The starting design is a nanobody (VHH) modelled against a bacterial toxin, with its CDR2 and CDR3 loops lying across the end of a helix and the neighbouring loops and strands.

Target sequence: MTKQMINYVTVPEFDKDFKTLSKKFRTLEKDFGHMKKYTIETFYEKGVPTTAFVPIEGFCGENYTSNKMRKFSCQSLKGRGSASGIRVIFIWEEETRKITFIEIYFKADQANENKERLQKFIKENFG

Starting binder: QVQLQESGGGLVQAGGSLRLSCAASGTILSIKSNGWYRQAPGKERELVAGINSYDYTVYADSVKGRFTISRDNAKNTVYLQMNSLKPEDTAVYYCAVGTAVGIGHELYYHYWGQGTQVTVSS

Computed backbone of the complex, before any changes:
């Protein structure tokens, strides 16, 4: 029996973002794991619709979708629930079932994602 | 490469019913999501209904309880059963298909039909 598991990868810039934010939000690693299991996997493996993330206009193609997650629960941001202000940018590739995490940021520190990272990744991997 | 052929539109009296069909053909067999959208003159295109390969559905509030989306995988066809039609349902209806399970957002869909006119007279 073959499971259709999601292959999670990160770019180096994401790893730097994550390390920086983890110093500020001590629960981030646990929260991120919960987000993968209960939001991403529920959507892609079980087909359950979600409002937690949406496609990013201009950064989607036939075999990939760039997404912005706006509803992320962070225990270090008490009382905010999924409106924590943490944003996650990721790309889904259908054929390989791969998710590449591109960026994670706190809205108070940065209003919007760095679209140059998305442009670079898309050019290098999808032409 | 997917071609979408819509059918079933037309003129109908208020309170009536129509069934739209959208048949998909071509070399791709990995359709995992289907949607129906509509656009009335002078308005933005809006979601009507969506369904994915796990049979989860979404509906616009304005059509809940009146419209039903369904699919027939053997025929590569998606349907929109429209009951209790109202003049405000008058629009061009577009079908859409996607290769992932996402529904409810236009950017999930990769292929769009040409549209079929539905006109509901009072």
């Amino acid at each position: 029996m073959t499971k259709q598991m999601i292959n999670y990868v990160t770019v180096p810039e994401f790893d730097k973002d994550f390390k920086t934010l983890s110093k500020k939000f001590r629960t981030l690693e646990k929260d991120f794991g919960h987000m993968k299991k209960y939001t991403i996997e529920t959507f892609y493996e079980k087909g359950v619709p979600t409002t937690a993330f949406v496609p990013i206009e201009g950064f989607c193609g036939e075999n990939y979708t760039s997404n912005k997650m706006r509803k992320f629960s962070c225990q270090s941001l008490k009382g905010r629930g999924s409106a924590s202000g943490i944003r996650v940018i990721f790309i889904w590739e259908e054929e390989t079932r791969k998710i590449t995490f591109i960026e994670i940021y706190f809205k108070a520190d940065q209003a919007n994602e760095n679209k140059e990272r998305l442009q670079k990744f898309i050019k290098e991997n999808f032409g | 490469q997917v071609q979408l052929q819509e059918s079933g539109g037309g003129l109908v009296q208020a309170g009536g019913s129509l069934r739209l069909s959208c048949a998909a053909s071509g070399t791709i067999l990995s359709i995992k999501s289907n949607g129906w959208y509509r656009q009335a003159p002078g308005k933005e295109r809006e979601l009507v209904a969506g369904i994915n390969s796990y049979d989860y559905t979404v509906y616009a509030d304005s059509v809940k309880g009146r419209f039903t989306i369904s699919r027939d995988n053997a025929k590569n066809t998606v349907y929109l059963q429209m009951n209790s039609l109202k003049p405000e349902d008058t629009a061009v209806y577009y079908c859409a298909v996607g290769t992932a399970v996402g529904i409810g957002h236009e950017l999930y869909y990769h292929y769009w039909g040409q549209g079929t006119q539905v006109t509901v007279s009072s």

Numbering is sequential along each chain, and every swap is in the binder. In CDR2, Asn52, Tyr54, Tyr56 and Val58 meet the target from Glu45 to Pro49. CDR3 covers target Phe43, Pro55 and Glu62, while Lys32 of CDR1 pairs with target Glu94. All structures and outcomes here are computed predictions, not measurements.

## Trial 1

Binder Tyr56 rests on target Gly47, Val48 and Pro49, and Leu107 on target Pro55 and Glu57. Does the variant with p.Tyr56Leu and p.Leu107Lys gain or lose predicted affinity?

It loses a great deal, and the model cannot place it reliably. Disturbing two packing sites together may be the cause, but neither swap is tested alone.

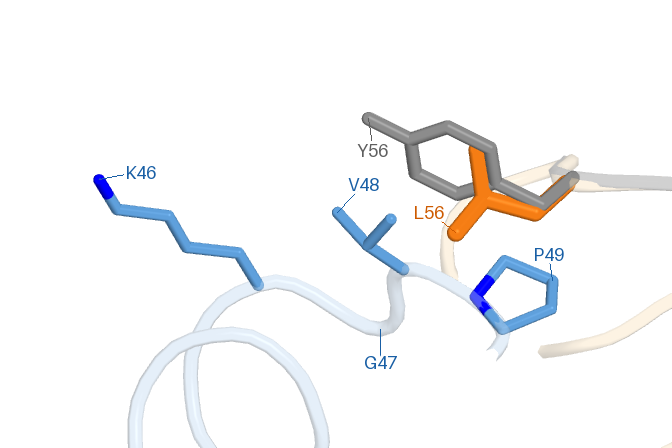
The p.Tyr56Leu swap, with the old side chain gray, the new one orange and target Lys46 to Pro49 blue. The close-ups each come from a single predicted structure, whose polar contacts are dashed; only those that persist from model to model count as bonds in the text.

## Trial 2

Binder Ala100 grazes target Trp92 and Glu94, Gly104 has no steady partner, and His110 hydrogen-bonds to the target's Gly61 backbone and leans on Glu62. Is predicted binding enhanced by p.Ala100Asp, p.Gly104Asn and p.His110Tyr?

Yes, and all three carry forward. Asp100 forms salt bridges with target Lys3 and Arg97 and a backbone hydrogen bond to Glu94, despite their like charges. Asn104 bonds to the target's Thr50 backbone, and Tyr110 to target Glu94 and the Glu62 backbone. Any of these might contribute.

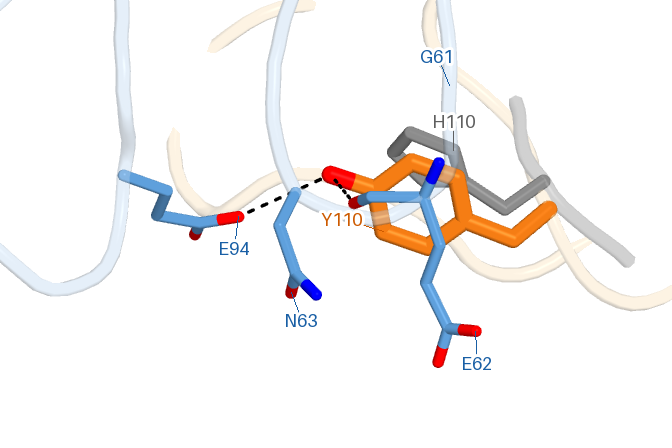
The p.His110Tyr swap beside target Gly61, Glu62 and Glu94.

## Trial 3

Binder Tyr54 touches target Lys3, Lys46 and Gly47 and bonds to the Glu45 backbone. Asp100 holds its salt bridges, and Ile103 meets target Pro49. True or false: with p.Tyr54Asp, p.Asp100Glu and p.Ile103Thr, predicted binding falls below the best design so far.

True, far below, and no dependable pose emerges. An acid near target Glu45 and a more polar neighbour for Pro49 could both be costly.

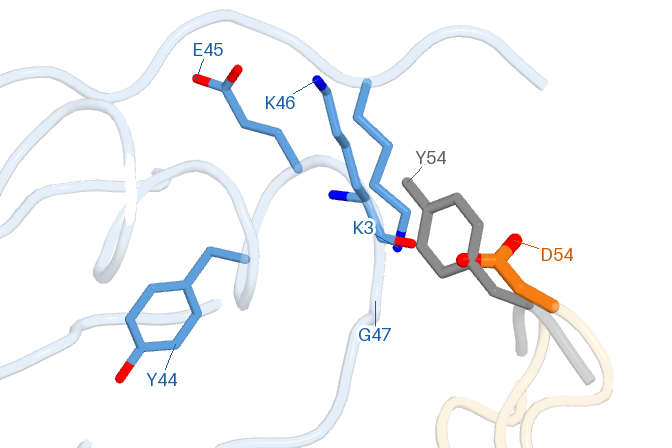
The p.Tyr54Asp swap near target Lys3, Glu45 and Lys46.

## Trial 4

Binder Val101 nestles against target Phe43, Tyr44 and Gly47, while Tyr110 bonds to target Glu62 and Glu94. Would p.Val101Ala with p.Tyr110His be a step backward?

Yes, predicted binding worsens. Both new residues only skim the target, and binder Asp100 loses its links to target Glu94 and Arg97. Alanine is probably too short to cover this aromatic patch, though the histidine may share the blame.

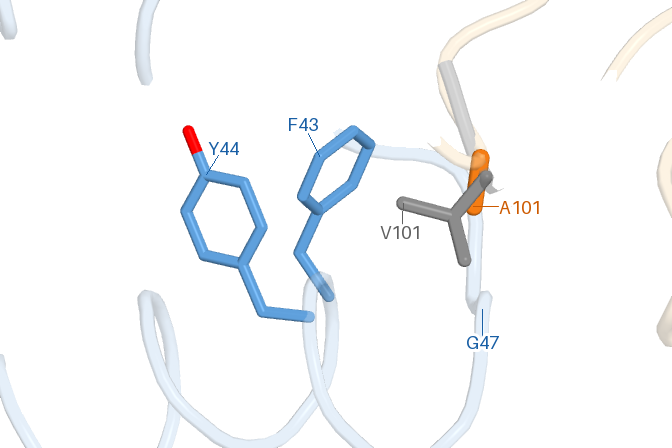
The p.Val101Ala swap facing target Phe43, Tyr44 and Gly47.

## Trial 5

Binder Tyr56 and Ile103 both touch target Pro49, and Asp100 pairs with target Lys3 and Arg97. Do p.Tyr56Lys, p.Asp100Asn and p.Ile103Pro raise or lower predicted affinity?

They lower it sharply, leaving the binder's position uncertain. A new charge and a constrained backbone may together spoil the fit around target Pro49.

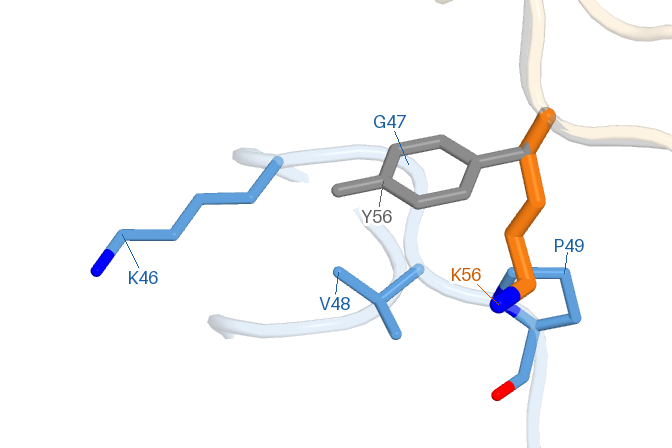
The p.Tyr56Lys swap beside target Gly47, Val48 and Pro49.

## Trial 6

Binder Tyr56 covers target Gly47 to Pro49, and Leu107 covers target Pro55 and Glu57. Is modelled binding enhanced by p.Tyr56Asn with p.Leu107Val?

No, it is greatly diminished, with no trustworthy pose to inspect. Shortening both side chains may remove more packing than this design can spare.

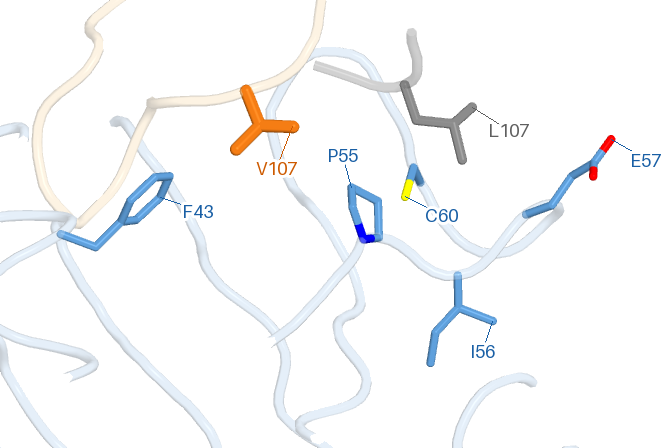
The p.Leu107Val swap near target Pro55, Glu57 and Cys60.

## Trial 7

Binder Tyr54 lies against target Lys3 and Lys46, Asp100 pairs with target Lys3 and Arg97, and Tyr111 hydrogen-bonds to target Glu62. True or false: p.Tyr54Lys, p.Asp100Tyr and p.Tyr111Arg weaken predicted binding.

True, and severely. The model finds no convincing arrangement. One possibility is repulsion, since the binder gains a lysine and loses an acid beside the target's lysines.

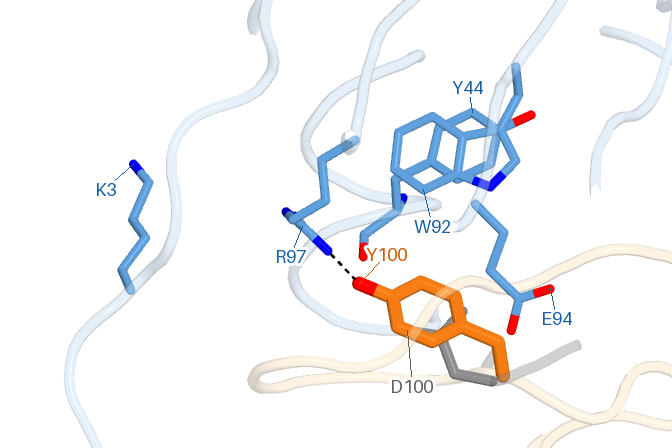
The p.Asp100Tyr swap among target Lys3, Trp92, Glu94 and Arg97.

## Trial 8

Binder Tyr54 and Tyr56 line target Glu45 to Pro49, and Leu107 sits on target Pro55 and Glu57. Would p.Tyr54Gln, p.Tyr56Phe and p.Leu107Ile set the binder back?

Yes, predicted binding is far worse and the pose unresolved. Two swaps look conservative, but isoleucine branches nearer the backbone than leucine and might fit differently. Its effect cannot be separated from the CDR2 changes.

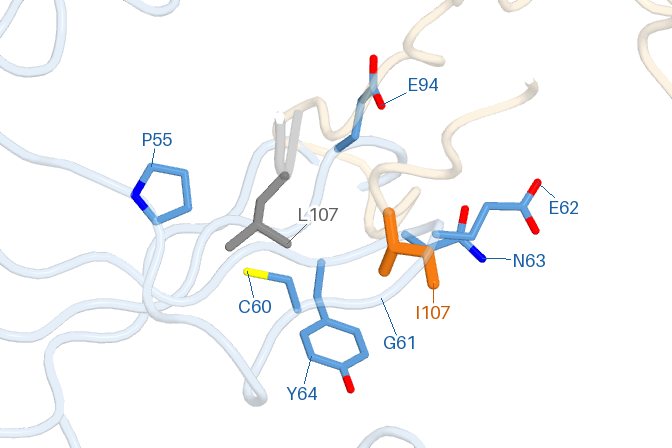
The p.Leu107Ile swap with target Pro55, Cys60 and Gly61.

## Trial 9

Binder Tyr56 lies along target Gly47 to Pro49, and Gly102 brushes target Phe43. Is predicted affinity gained or lost with p.Tyr56Asn and p.Gly102Pro?

Much is lost, and no reliable complex appears. Glycine permits backbone angles that proline forbids, so a distorted CDR3 is a plausible cause.

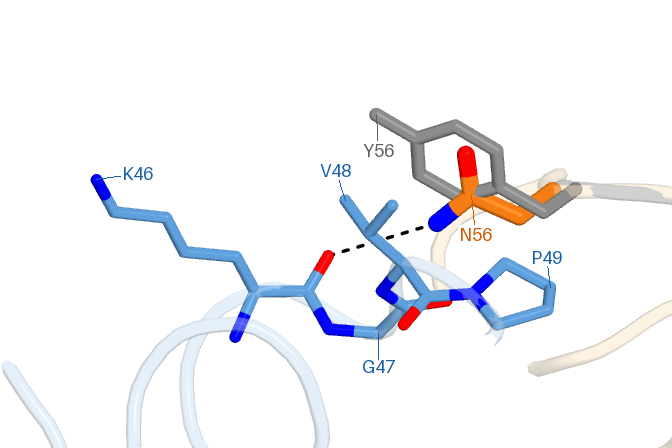
The p.Tyr56Asn swap alongside target Lys46 to Pro49.

## Trial 10

Binder Asn52 hydrogen-bonds to the target's Gly47 backbone, Ser53 just reaches target Lys3, and Tyr110 engages target Glu62 and Glu94. Do p.Asn52Phe, p.Ser53Lys and p.Tyr110Lys enhance predicted binding?

No, it drops steeply, and the binder has no clear placement. Phenylalanine cannot supply asparagine's side-chain hydrogen bond, and Lys53 may repel target Lys3.

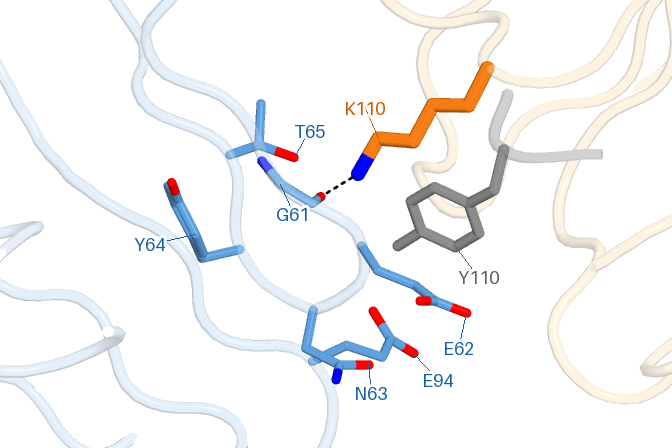
The p.Tyr110Lys swap near target Glu62, Asn63 and Glu94.

## Trial 11

Binder Ile31 makes no lasting contact, Asp100 bridges to target Lys3 and Arg97, and His105 rests on target Pro55. True or false: with p.Ile31Val, p.Asp100Glu and p.His105Val, the binder is expected to bind less well.

True, much less well, and the pose shifts. Glu100 meets target Phe43 but forms no salt bridges, neither valine holds the target, and binder Val58, Val101 and Asn104 each lose contact with a partner. The longer acid or the lost packing at target Pro55 may displace CDR3.

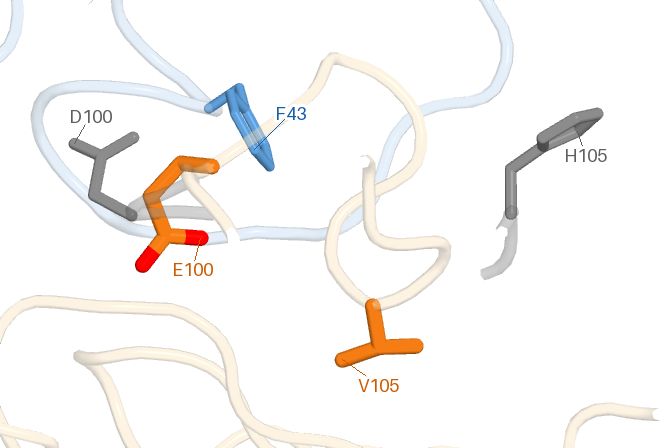
The p.Asp100Glu and p.His105Val swaps with target Phe43.

## Trial 12

Binder Asn52 bonds to the target's Gly47 backbone, Ile103 touches target Pro49, and Tyr110 bonds to target Glu62 and Glu94. Would p.Asn52Asp, p.Ile103Leu and p.Tyr110Phe be a step backward?

Yes, a large one in predicted binding, with no credible pose. Sizes hardly change, but positions 52 and 110 lose their side-chain hydrogen-bond donors, which may matter beside target backbone oxygens and acids.

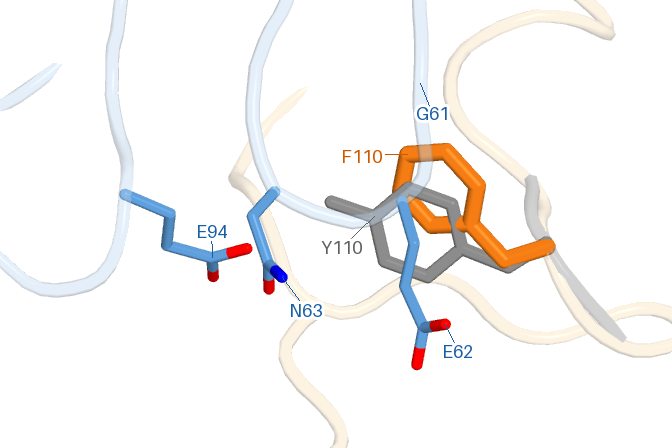
The p.Tyr110Phe swap beside target Gly61, Glu62 and Glu94.

## Trial 13

Binder Ile28 has no regular target partner, Asp100 pairs with target Lys3 and Arg97, and Tyr110 bonds to target Glu62 and Glu94. Do p.Ile28Thr, p.Asp100Asn and p.Tyr110Asn bring a gain or a loss in predicted affinity?

Neither; it is about unchanged, and the swaps are not kept. Thr28 stays unengaged and both asparagines make only glancing contact. This suggests that the lost salt bridges and hydrogen bonds add little overall, perhaps because they compete with water.

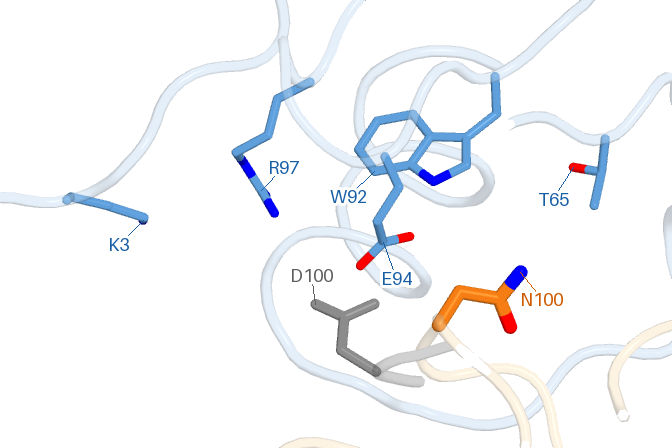
The p.Asp100Asn swap among target Lys3, Trp92, Glu94 and Arg97.

## Trial 14

Binder Asp100 and Tyr110 hold those same polar contacts, and Asn104 bonds to the target's Thr50 backbone. Is predicted binding enhanced by p.Asp100Gly, p.Asn104Ala and p.Tyr110Asn?

Yes, and this becomes the best design so far. Gly100 and Asn110 only brush the target, and Ala104 has no steady contact, so the contacts do not explain the gain. Glycine might ease the loop or relieve repulsion from target Glu94.

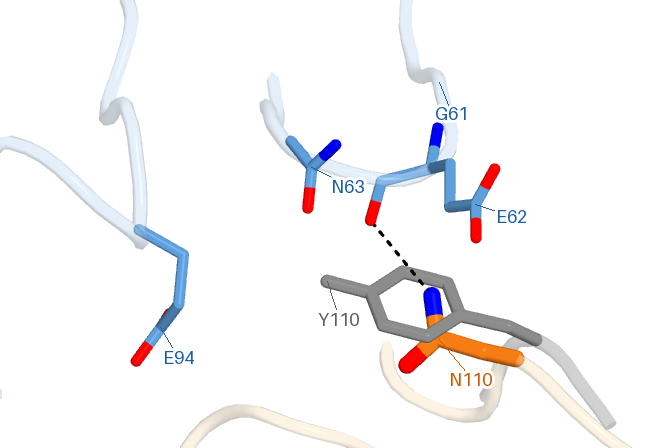
The p.Tyr110Asn swap near target Gly61, Glu62 and Glu94.

## Trial 15

Binder Leu107 lies on target Pro55 and Glu57, while Asn110 grazes target Gly61 and Glu62. True or false: with p.Leu107Pro and p.Asn110Tyr, predicted binding falls short of the best design so far.

False; it is predicted to bind better, and both swaps stay. Pro107 keeps leucine's partners and adds target Cys60, and Tyr110 settles against target Gly61 and Glu62. Binder Thr99 and Tyr111 gain contacts with target Glu62, although Val58 and Ile103 ease off target Pro49. Proline may stiffen CDR3 in a suitable shape, but the tyrosine could also be responsible.

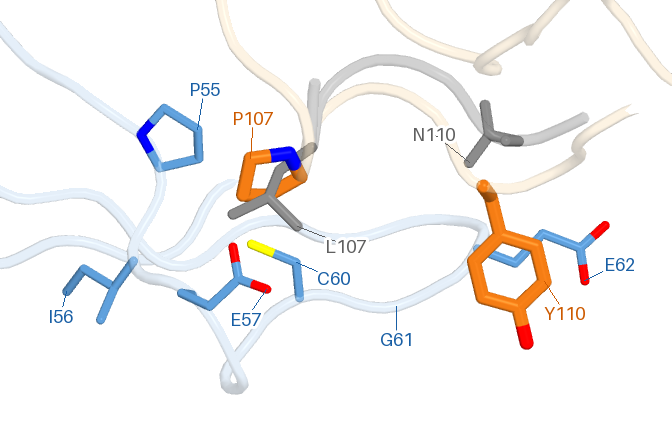
The p.Leu107Pro and p.Asn110Tyr swaps along target Pro55, Glu57, Cys60 and Glu62.

## Trial 16

Binder Tyr54 bonds to the target's Glu45 backbone and touches Lys46 and Gly47, while binder Tyr56 covers target Gly47 to Pro49. Would p.Tyr54Ser with p.Tyr56Asn be a step backward?

No, in the prediction it is more like standing still, and the tyrosines are retained. Ser54 scarcely reaches target Lys46, but Asn56 keeps the packing and bonds to the target's Lys46 and Gly47 backbone. Binder Val58 and Ile103 return to target Pro49, while Tyr108 leaves target Phe43. These changes may balance, suggesting that the earlier losses with Asn56 depend on the accompanying swaps or the older CDR3.

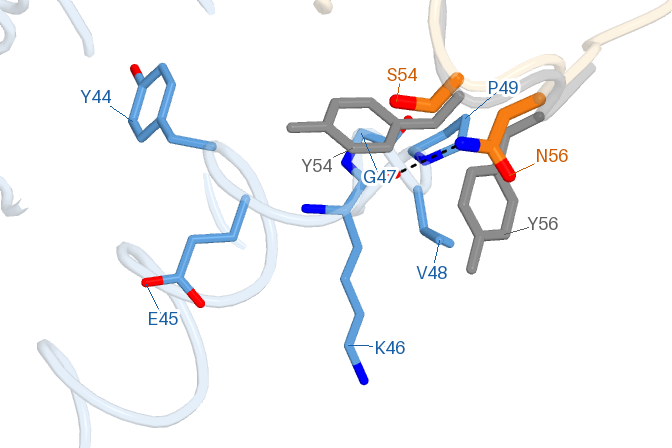
The p.Tyr54Ser and p.Tyr56Asn swaps beside target Tyr44 to Pro49.

## Trial 17

Binder Tyr54 and Thr99 bond to the target backbone at Glu45 and Glu62 respectively, and Ile103 lightly touches target Pro49. Does the variant with p.Tyr54Asp, p.Thr99Tyr and p.Ile103Val gain or lose predicted affinity?

It loses heavily and cannot be placed with confidence. Asp54 may be repelled by target Glu45, or the bulky Tyr99 may crowd target Glu62.

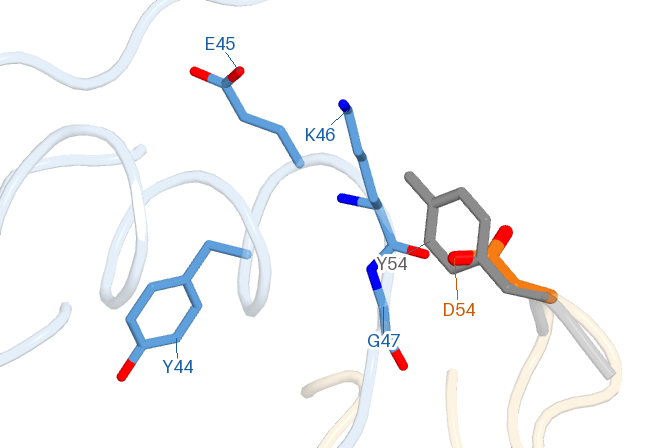
The p.Tyr54Asp swap facing target Tyr44 to Gly47.

## What this target wants

The overall best comes from trial 15 and is predicted to bind far better than the start, in a confident pose. It carries p.Ala100Gly, p.Gly104Ala, p.Leu107Pro and p.His110Tyr.

Final binder: QVQLQESGGGLVQAGGSLRLSCAASGTILSIKSNGWYRQAPGKERELVAGINSYDYTVYADSVKGRFTISRDNAKNTVYLQMNSLKPEDTAVYYCAVGTGVGIAHEPYYYYWGQGTQVTVSS

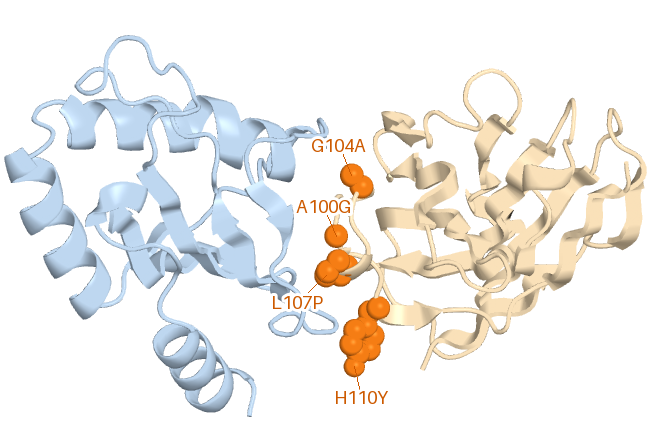
The whole final complex, with the target pale blue, the binder pale orange and side chains that differ from the start as orange spheres.

Every trial combines swaps, so preferences at single positions are inferences. In CDR3, the predictions favor close packing over target Phe43 and Pro55, supplied by binder Val101, His105, Pro107 and Tyr108. Around target Glu62 they favor neutral side chains that can hydrogen-bond, as in binder Thr99, Tyr110 and Tyr111, with asparagine also workable at 110. Small residues suit binder positions 100 and 104, and salt bridges from 100 appear dispensable.

In CDR2, the predictions favor uncharged side chains that follow the target backbone from Glu45 to Pro49: binder Asn52 as a hydrogen-bond partner, with either two tyrosines or a serine and an asparagine at 54 and 56. They argue against charges at binder positions 52 to 54 and 56, glutamate at 100, a smaller residue at 101, proline at 102 or 103, and valine, isoleucine or lysine at 107, all of which appear only in variants predicted to bind less well.